Side-chain replacements in a minibinder against a COG2929 protein

The site posed a mixed chemical problem: a strand edge whose backbone needed hydrogen-bond partners, a hydrophobic patch to be covered, and a rim of arginines and lysines that would be costly to bury unpaired. It belonged to a COG2929 protein from an uncultured Candidatus Thioglobus species, possibly one domain of a longer chain. All structures and binding effects here came from computational prediction, not measurement.

Target sequence: MDNFEYDIEKSQANKVKHSLDFEQAKLLWDDAYVIELSSKQTQGKDRFLLLGKIKHRHYTAIITYRGTNIRIISVRSSRKNEVKFYESNRFRQEV

Starting binder sequence: QKLKITFEFDDSALNSDEYVEFIKLRLVVFLLSEGEDPNLPPVSDEFLNKFLEENGENLDIDDFEDDEFYDKFIKKFKKHYEEYKEKQ

Here is the predicted structure of the unmutated complex.
């Protein structure tokens, strides 16, 4: 079971700017084809970028882990190259 | 099937600016979308920081929402990456 946390004010601002609040962004974790990207950091702070789809819209989410919780930092519409990468990977899995 | 991709860069000190780190991850996605493998040659944190110091001062994550800015920025990055690859 995933437990989420986020800054309420950032969630509201995200809805105004990107038409998606962080409560709605939880739906990205229901995407069977979500892609998680991360880099190794020497300071131990893990930062992750998710590429996913909610209904017919592609989103790029920025998250970190806080213990067992997932902290949502930002979510916005994916750019064309991000959609391209997501869809090419999804296509390969379906073949 | 959920896909998890971990990139192993040459280690460097973590930058303090949260948004700069997320921009780096989006640049890595750009390389992947172009068919590149950012682990061969390894795309180091030092390489990304150098590019951002030269081309992205005061940049935040919202600057990537402007298509004209993004197009110019990403063309510079692609050229910088191609030169980096040639030196490997």
């Amino acid at each position: 079971m995933d437990n989420f946390e986020y800054d309420i004010e950032k969630s509201q601002a995200n809805k105004v700017k990107h038409s998606l609040d962080f409560e709605q962004a939880k739906l990205l974790w229901d995407d069977a084809y979500v892609i998680e990207l991360s880099s190794k950091q020497t300071q131990g702070k893990d930062r992750f970028l998710l590429l996913g789809k909610i209904k017919h819209r592609h989103y790029t989410a920025i998250i970190t882990y806080r213990g067992t919780n997932i902290r949502i930092i930002s979510v916005r519409s994916s750019r064309k190259n991000e959609v391209k990468f997501y869809e090419s990977n999804r296509f390969r899995q379906e073949v | 099937q959920k896909l998890k991709i971990t990139f192993e860069f040459d280690d460097s000190a973590l930058n303090s600016d949260e948004y700069v780190e997320f921009i780096k991850l989006r640049l890595v996605v750009f390389l992947l979308s172009e068919g590149e493998d950012p682990n061969l040659p390894p795309v180091s944190d030092e390489f990304l920081n150098k590019f951002l110091e030269e081309n992205g001062e005061n940049l935040d994550i919202d600057d990537f929402e402007d298509d004209e800015f993004y197009d110019k920025f990403i063309k510079k990055f692609k050229k910088h990456y191609e030169e980096y690859k040639e030196k490997q």

The 88-residue binder paired its strand with target residues 34 to 40, laid its first helix across the patch, and reached target Arg76 and Arg79 with its third and fourth helices. It served as the initial working design, and each mutant was made from, and compared with, the working design of the moment. Replaced residues are always the binder's.

The first mutant had glutamine in place of Leu14 and tyrosines in place of Arg26 and Asp62. Loop residue Leu14 had touched target Gln43, and Asp62 had paired with target Lys17. Arg26, on the first helix, had met target Leu49 and Glu82 but lay near target Arg76. Predicted affinity increased, and this became the working design. Tyr26 kept the Leu49 contact, Tyr62 reached target Ile73, and Gln14 had no steady partner. Less repulsion and more hydrophobic cover probably outweighed the lost salt bridges.

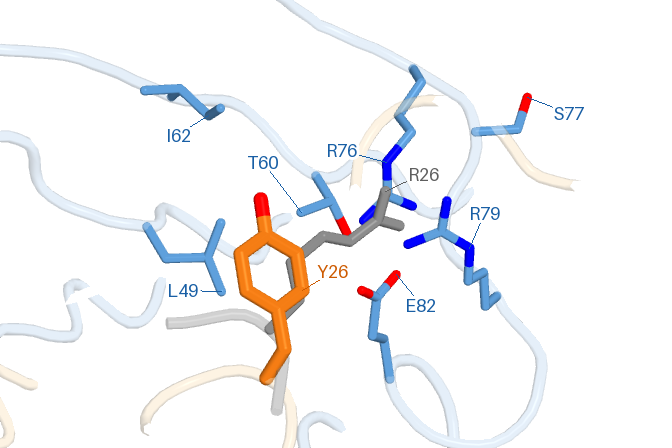
Tyrosine (orange) in place of Arg26 (gray), with target residues including Leu49, Arg76 and Glu82 in blue. Dashes in these pictures mark polar contacts in a single prediction; the description keeps to bonds found in a majority of the models.

Next came leucine in place of Phe9 and tyrosine in place of Glu21. Both old residues had touched target Ser39, with Glu21 also against target Gln41 and Thr42. The result was a large predicted loss. Leu9 still met Ser39 and Tyr21 reached target Ser38 and Arg47, but binder Thr6 and Glu65 lost hydrogen bonds. The ring may have disturbed the fit.

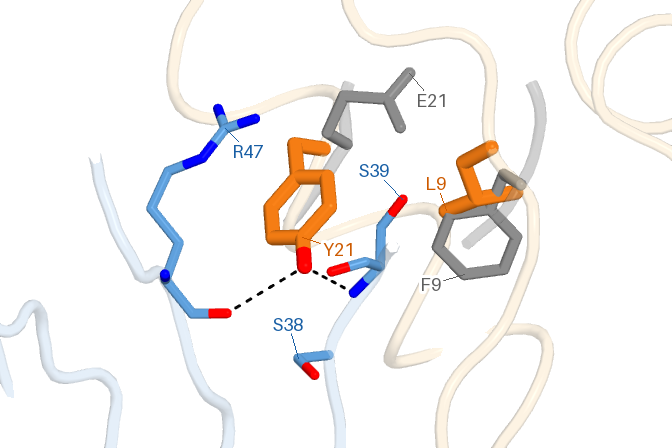
Tyr21 and Leu9 near target Ser38, Ser39 and Arg47, with the old binder laid onto the new pose.

Lysine went in place of Gln1, arginine in place of Ile5 and methionine in place of Tyr70. Gln1 had bonded to target Ala32, Ile5 had nestled against target Ile35, Leu37 and Phe85, and Tyr70 had met target Arg79 and Asn81. This was predicted to be severely damaging. No reliable complex emerged, plausibly because Arg5 brought charge into a hydrophobic pocket.

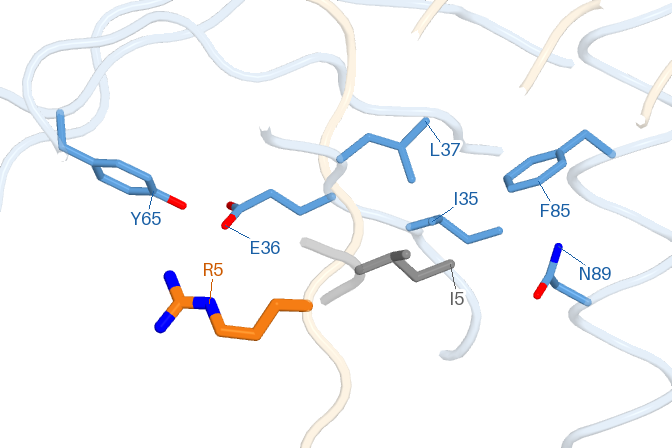
Arginine in place of Ile5 near target Ile35, Leu37 and Phe85, laid onto the earlier pose.

Another mutant had leucine in place of that same Ile5 and aspartate in place of Glu65, which had touched target Ile62, Ser74 and Arg76. The pair was predicted to be advantageous and was carried forward. Leu5 retained the strand pairing and target Leu37, while Asp65 kept the Arg76 salt bridge. Each preserved its chemical character, though the contacts did not clearly explain the gain.

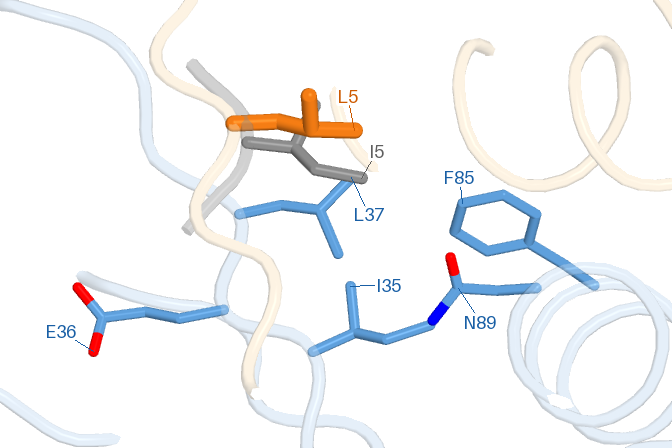
Leucine in place of Ile5 near target Ile35, Leu37 and Phe85.

Arginine in place of Lys2 came with leucine in place of Phe22 and alanine in place of Val28. Lys2 had met target Trp29, Ala32 and Val34; Phe22 had covered target Arg47, Phe48, Leu49 and Ile62; Val28 had grazed target Leu37. Predicted affinity decreased sharply. Arg2 kept those partners, but Leu22 missed Phe48 and Ala28 had no steady contact, suggesting an underfilled interface.

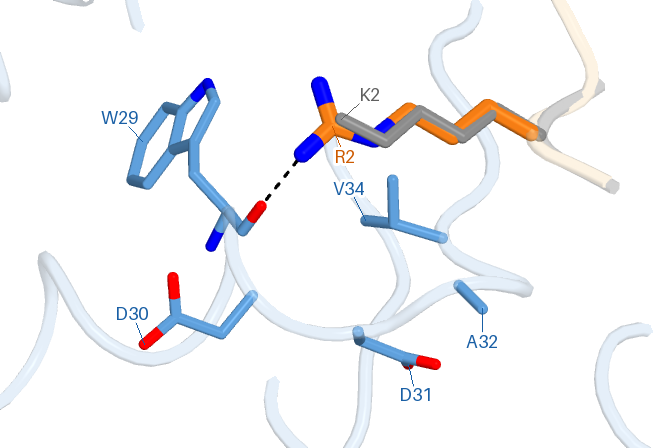
Arginine in place of Lys2 near target Trp29, Ala32 and Val34.

Isoleucine was then put in place of Gln1, glutamine in place of Glu21 and threonine in place of Tyr70. The originals had touched target Ala32 and Gln93, Gln41, and Arg79 and Asn81, respectively. The set was predicted to be deleterious. Gln21 kept its contact, but Ile1 only brushed Ala32 and Thr70 no longer bonded to Asn81. Lost hydrogen bonds and salt bridges were a likely cause.

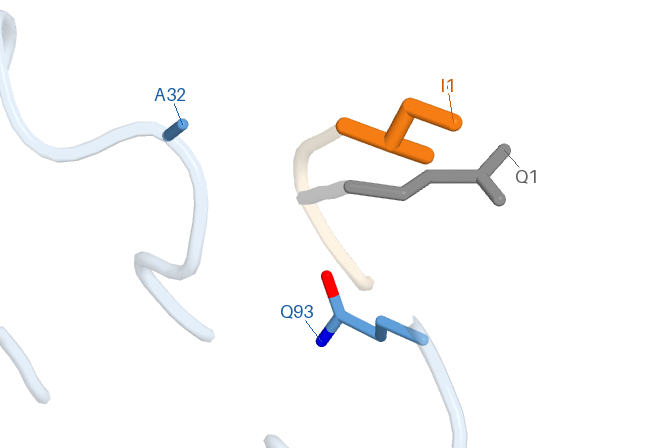
Isoleucine in place of Gln1 near target Ala32 and Gln93.

Arginine in place of Lys2, beside target Trp29, Ala32 and Val34, was also combined with threonine in place of Asp37, a loop residue without steady target contact. A loss was predicted. Arg2 gained a salt bridge to target Asp2 but dropped the Ala32 backbone bond, perhaps a poor exchange.

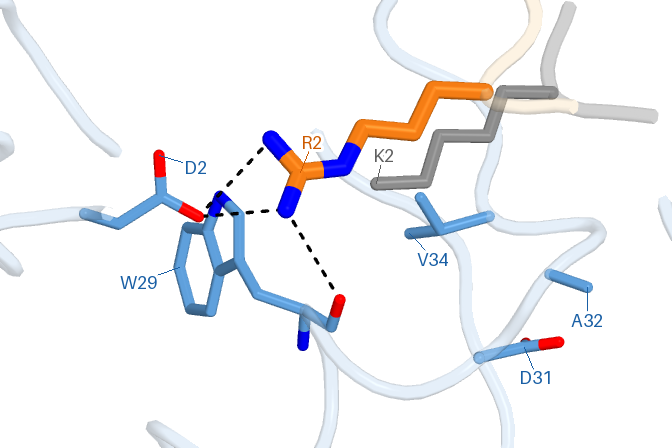
Arginine in place of Lys2 near target Asp2, Trp29 and Ala32.

The following mutant had tyrosine in place of Leu3, aspartate in place of Glu18 and methionine in place of Phe64. Strand residue Leu3 had rested on target Ile35, Glu18 had paired with target Arg47, and Phe64's backbone had bonded to target Arg79. Predicted affinity decreased greatly, and the binder's position became uncertain. A polar ring may have suited Ile35 poorly, but no contacts were available to test this.

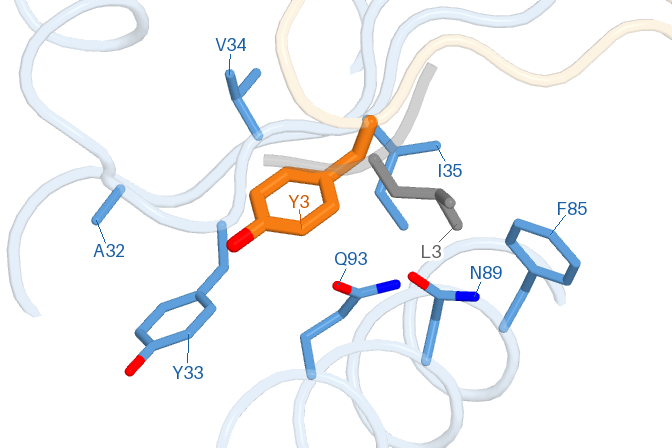
Tyrosine in place of Leu3 near target Ile35, Phe85 and Asn89.

Arginines went in place of Lys2, Glu21 and Leu32, whose partners had included target Val34, Gln41 and Phe85, respectively. The combination was predicted to be damaging. Arg2 and Arg21 paired with target Asp2 and Asp46, and Arg32 stayed on Phe85, but binder Phe22 and Leu25 lost packing. Added positive charge may have suited this basic site badly.

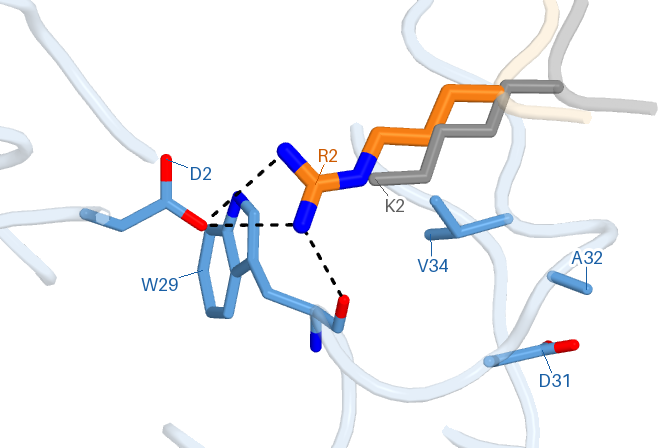
Arginine in place of Lys2 near target Asp2, Trp29 and Val34.

Isoleucine in place of Leu3 accompanied arginine in place of Glu8 and methionine in place of Leu25. Leu3 had met target Ile35, Glu8 target Lys40, and Leu25 target Leu37, Ser38 and Leu49. The predicted loss was severe, leaving no dependable arrangement of the chains. Repulsion between Arg8 and Lys40 was one possible cause.

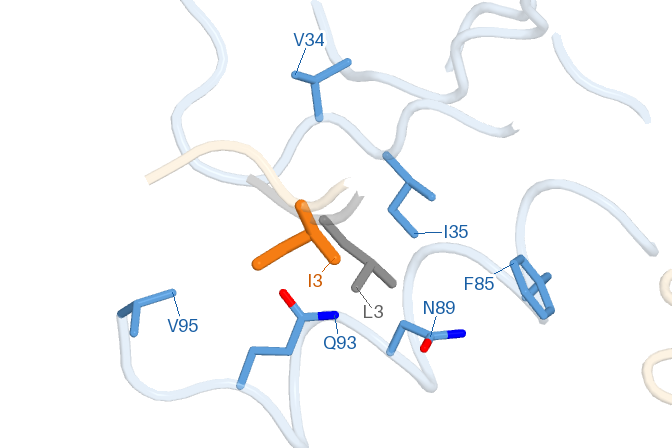
Isoleucine in place of Leu3 near target Val34, Ile35 and Phe85.

Aspartates went in place of Tyr19 and Glu21, and glutamate in place of Asp67. Tyr19 had leaned on target Arg47, Glu21 had touched target Gln41, and Asp67 had paired with target Arg79. These replacements were predicted to be beneficial and entered the working design. Asp19 formed a salt bridge with Arg47, the longer Glu67 added packing to its salt bridge, and Asp21 made little contact. Better matching of the arginines probably helped.

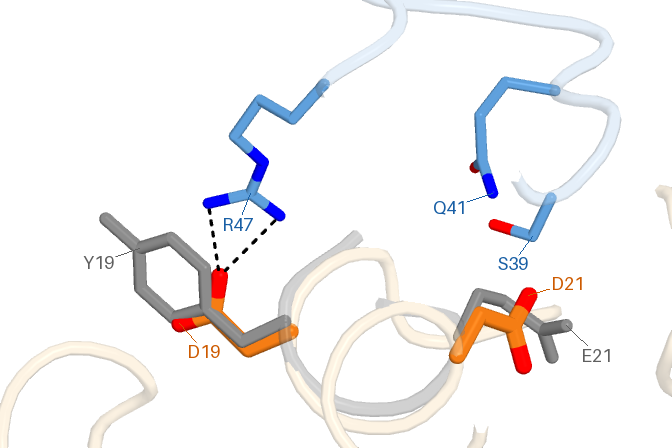
Aspartates in place of Tyr19 and Glu21 near target Ser39, Gln41 and Arg47.

Alanine was tried in place of Gln14, which had no steady partner, with leucine in place of Phe30, which had touched target Asn81. Predicted affinity decreased steeply. Leu30 still reached Asn81 and Ala14 remained free, but binder Leu25 and Val29 lost target Leu49 and Leu51. The smaller side chains may have altered how the helix sat.

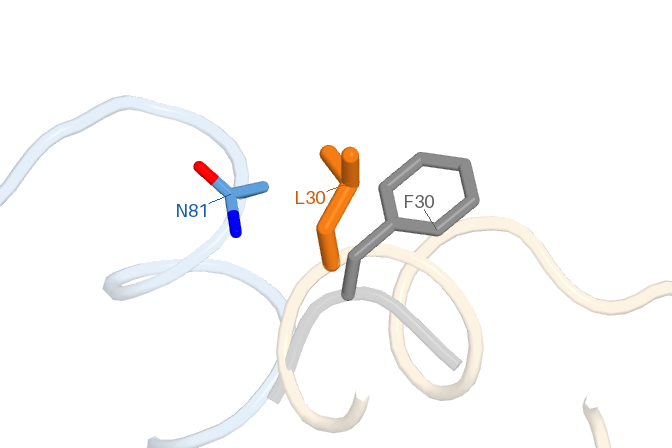
Leucine in place of Phe30 beside target Asn81.

One mutant combined isoleucine in place of Leu3, tyrosine in place of Phe7 and glutamate in place of Asp71. The first two had paired with the target strand, while Asp71 had skimmed target Arg79. It was predicted to be strongly deleterious. Strand pairing survived and Glu71 lost touch, while binder Leu25 and Val29 gave up contacts with target leucines, which probably mattered more.

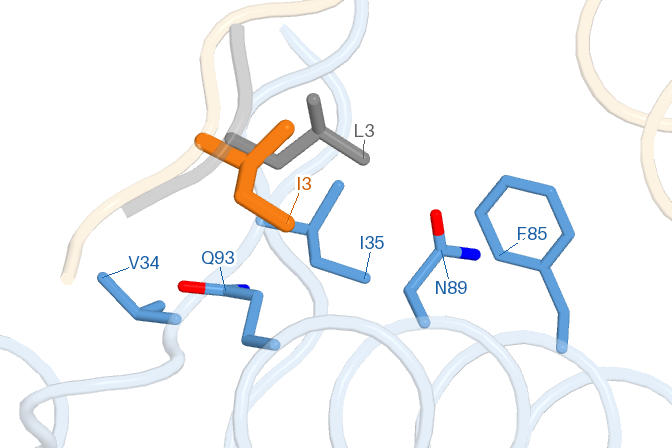
Isoleucine in place of Leu3 near target Ile35, Asn89 and Gln93.

Valine went in place of Gln1, phenylalanine in place of Leu25 and lysine in place of Val29. Gln1 had bonded to target Ala32 and Gln93; the other two had covered target Leu37, Leu49, Leu51 and Phe85. A large loss was predicted, with no trustworthy binding geometry. Extra bulk and buried charge in the middle of the patch were likely causes.

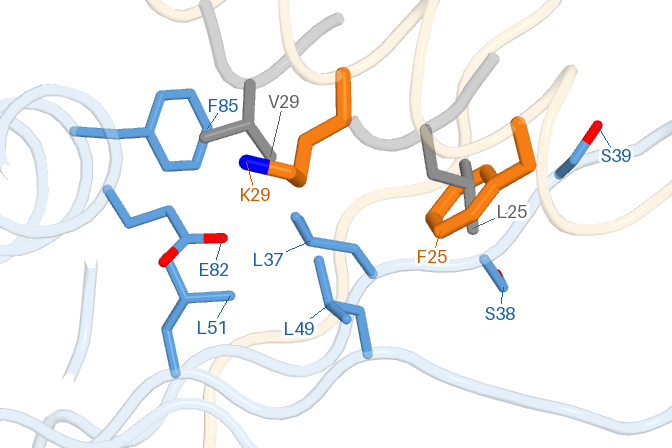
Phe25 and Lys29 near target Leu37, Leu49, Leu51 and Phe85.

Phenylalanine in place of Leu3, on target Ile35, came with methionine in place of Ser33 and glutamine in place of Tyr70. Ser33 had fitted against target Asn81, Lys84 and Phe85, and Tyr70 had hydrogen-bonded to target Asn81 and Glu82. This was predicted to be highly damaging. The binder shifted and lost its bonds to target Ala32; Phe3 kept Ile35, Met33 lost Lys84, and Gln70 retained only target Arg79. Crowding and the missing tyrosine may both have contributed.

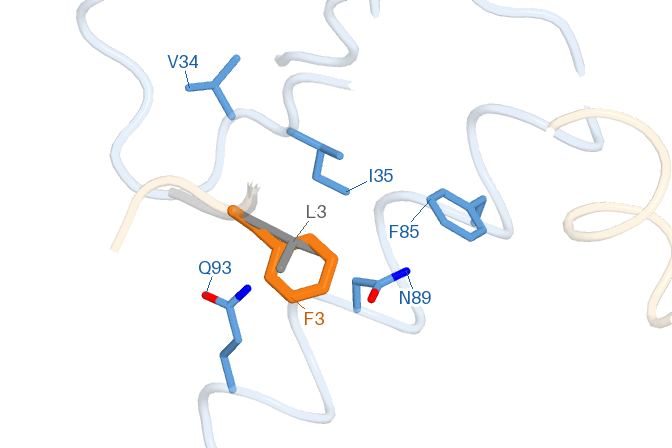
Phenylalanine in place of Leu3 near target Ile35, Phe85 and Asn89.

Phenylalanine in place of Leu3 was also joined by leucine in place of Phe7 and aspartate in place of Ser33. The old residues' partners had included target Ile35, Ser38 and Lys84, respectively. Predicted affinity decreased markedly. Leu7 kept its backbone bonds and Asp33 formed a salt bridge with Lys84, but Phe3 left Ile35 for target Gln93. Poorer hydrophobic packing probably outweighed the new charge pair.

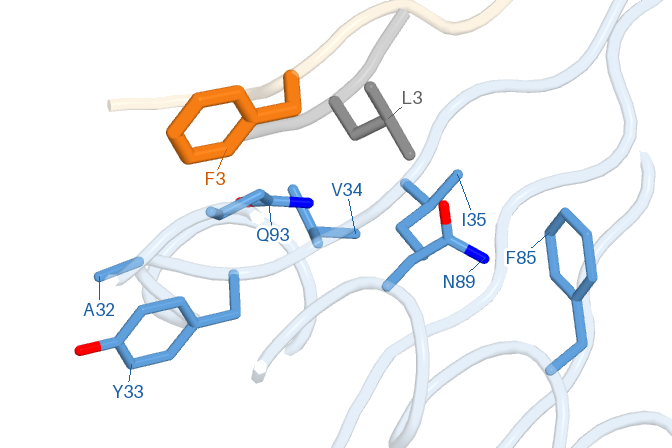
Phenylalanine in place of Leu3 near target Ile35, Asn89 and Gln93.

Aspartates were put in place of Glu18, Tyr62 and Glu67, which had contacted target Gly44 and Arg47, Ile62 and Ile73, and Arg79, respectively. The predicted loss was large. Asp18 and Asp67 held their arginines, but Asp62 had no steady partner. Uncovering the isoleucines was a likely cost, consistent with the earlier predicted gain that included Tyr62.

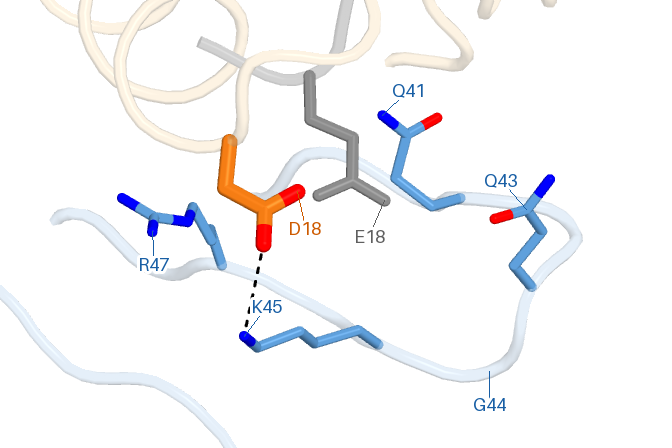
Aspartate in place of Glu18 near target Gly44, Lys45 and Arg47.

Tyrosine in place of Lys2 came with valine in place of Phe7 and lysine in place of Ser33. Lys2 had met target Ala32 and Val34, Phe7 the target strand, and Ser33 target Asn81, Lys84 and Phe85. The mutant was predicted to be severely deleterious and could not be placed with confidence. Lys33 may have crowded and repelled Lys84.

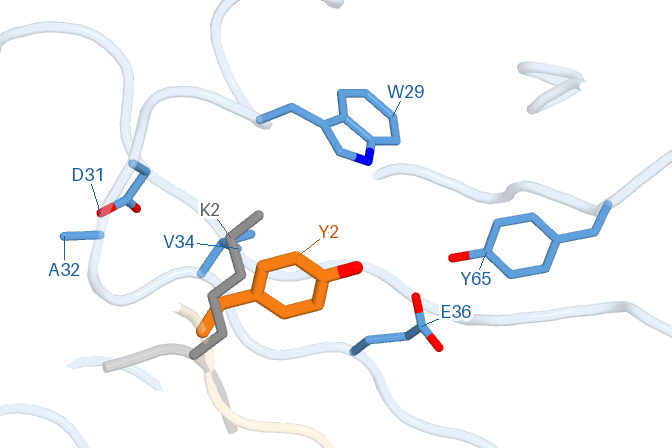
Tyrosine in place of Lys2 near target Trp29, Ala32 and Val34.

Valine in place of Gln1, bonded to target Ala32 and Gln93, was paired with threonine in place of Ile74, which had grazed target Asn81. Predicted affinity decreased greatly. Val1 scarcely reached Ala32, Thr74 had no steady contact, and binder Glu8 lost its salt bridge to target Lys40. A loosened strand end was possible, though the contacts did not explain so large an effect.

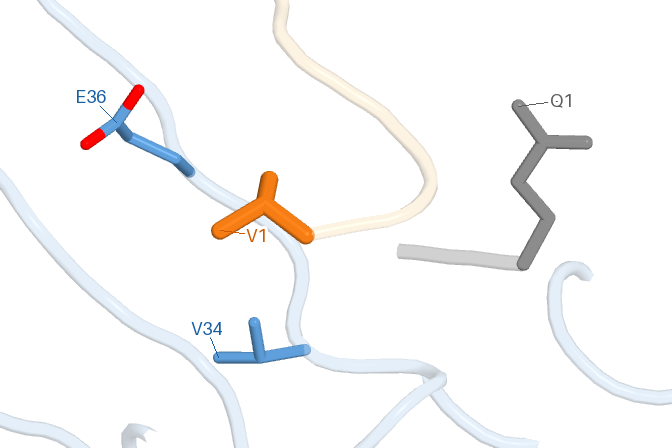
Valine in place of Gln1 near target Val34 and Glu36, with the old binder laid onto the new pose.

The best design overall was the mutant that introduced Asp19, Asp21 and Glu67, and it inherited Leu5, Gln14, Tyr26, Tyr62 and Asp65. Its interface was modelled with confidence, and its predicted gain over the start was large.

Final binder sequence: QKLKLTFEFDDSAQNSDEDVDFIKLYLVVFLLSEGEDPNLPPVSDEFLNKFLEENGENLDIYDFDDEEFYDKFIKKFKKHYEEYKEKQ

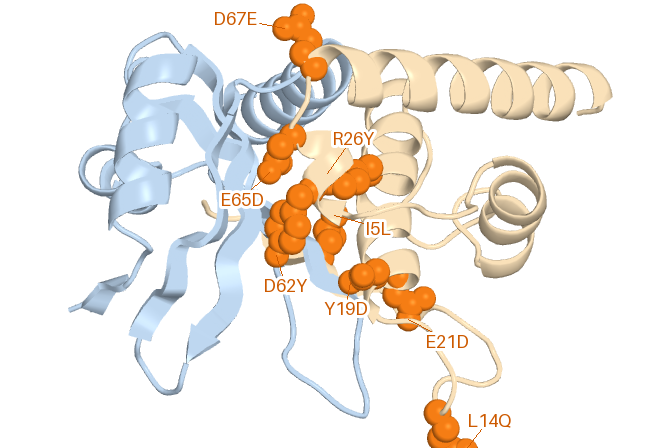
The final complex, with the target pale blue, the binder pale orange and side chains that differ from the start as orange spheres.

Because replacements always came in groups, preferences at single positions remained inferences. The predictions favored a binder strand paired with target residues 34 to 40, with leucines at binder positions 3 and 5. They favored binder Phe22, Leu25, Tyr26 and Val29 over the target's Leu37, Leu49, Leu51 and Phe85 patch, and binder Tyr62 on target Ile62 and Ile73. Around the rim, they favored acids at binder positions 8, 19, 34, 65 and 67, facing target Lys40, Arg47, Lys84, Arg76 and Arg79, respectively, with binder Tyr70 bonding to target Asn81 and Glu82. They disfavored mutants that put charge into the patch, added positive residues near the rim, shrank binder Phe22 or Phe30, or replaced binder Gln1, Lys2, Leu3, Phe7, Ser33 or Tyr70, even when a new salt bridge appeared.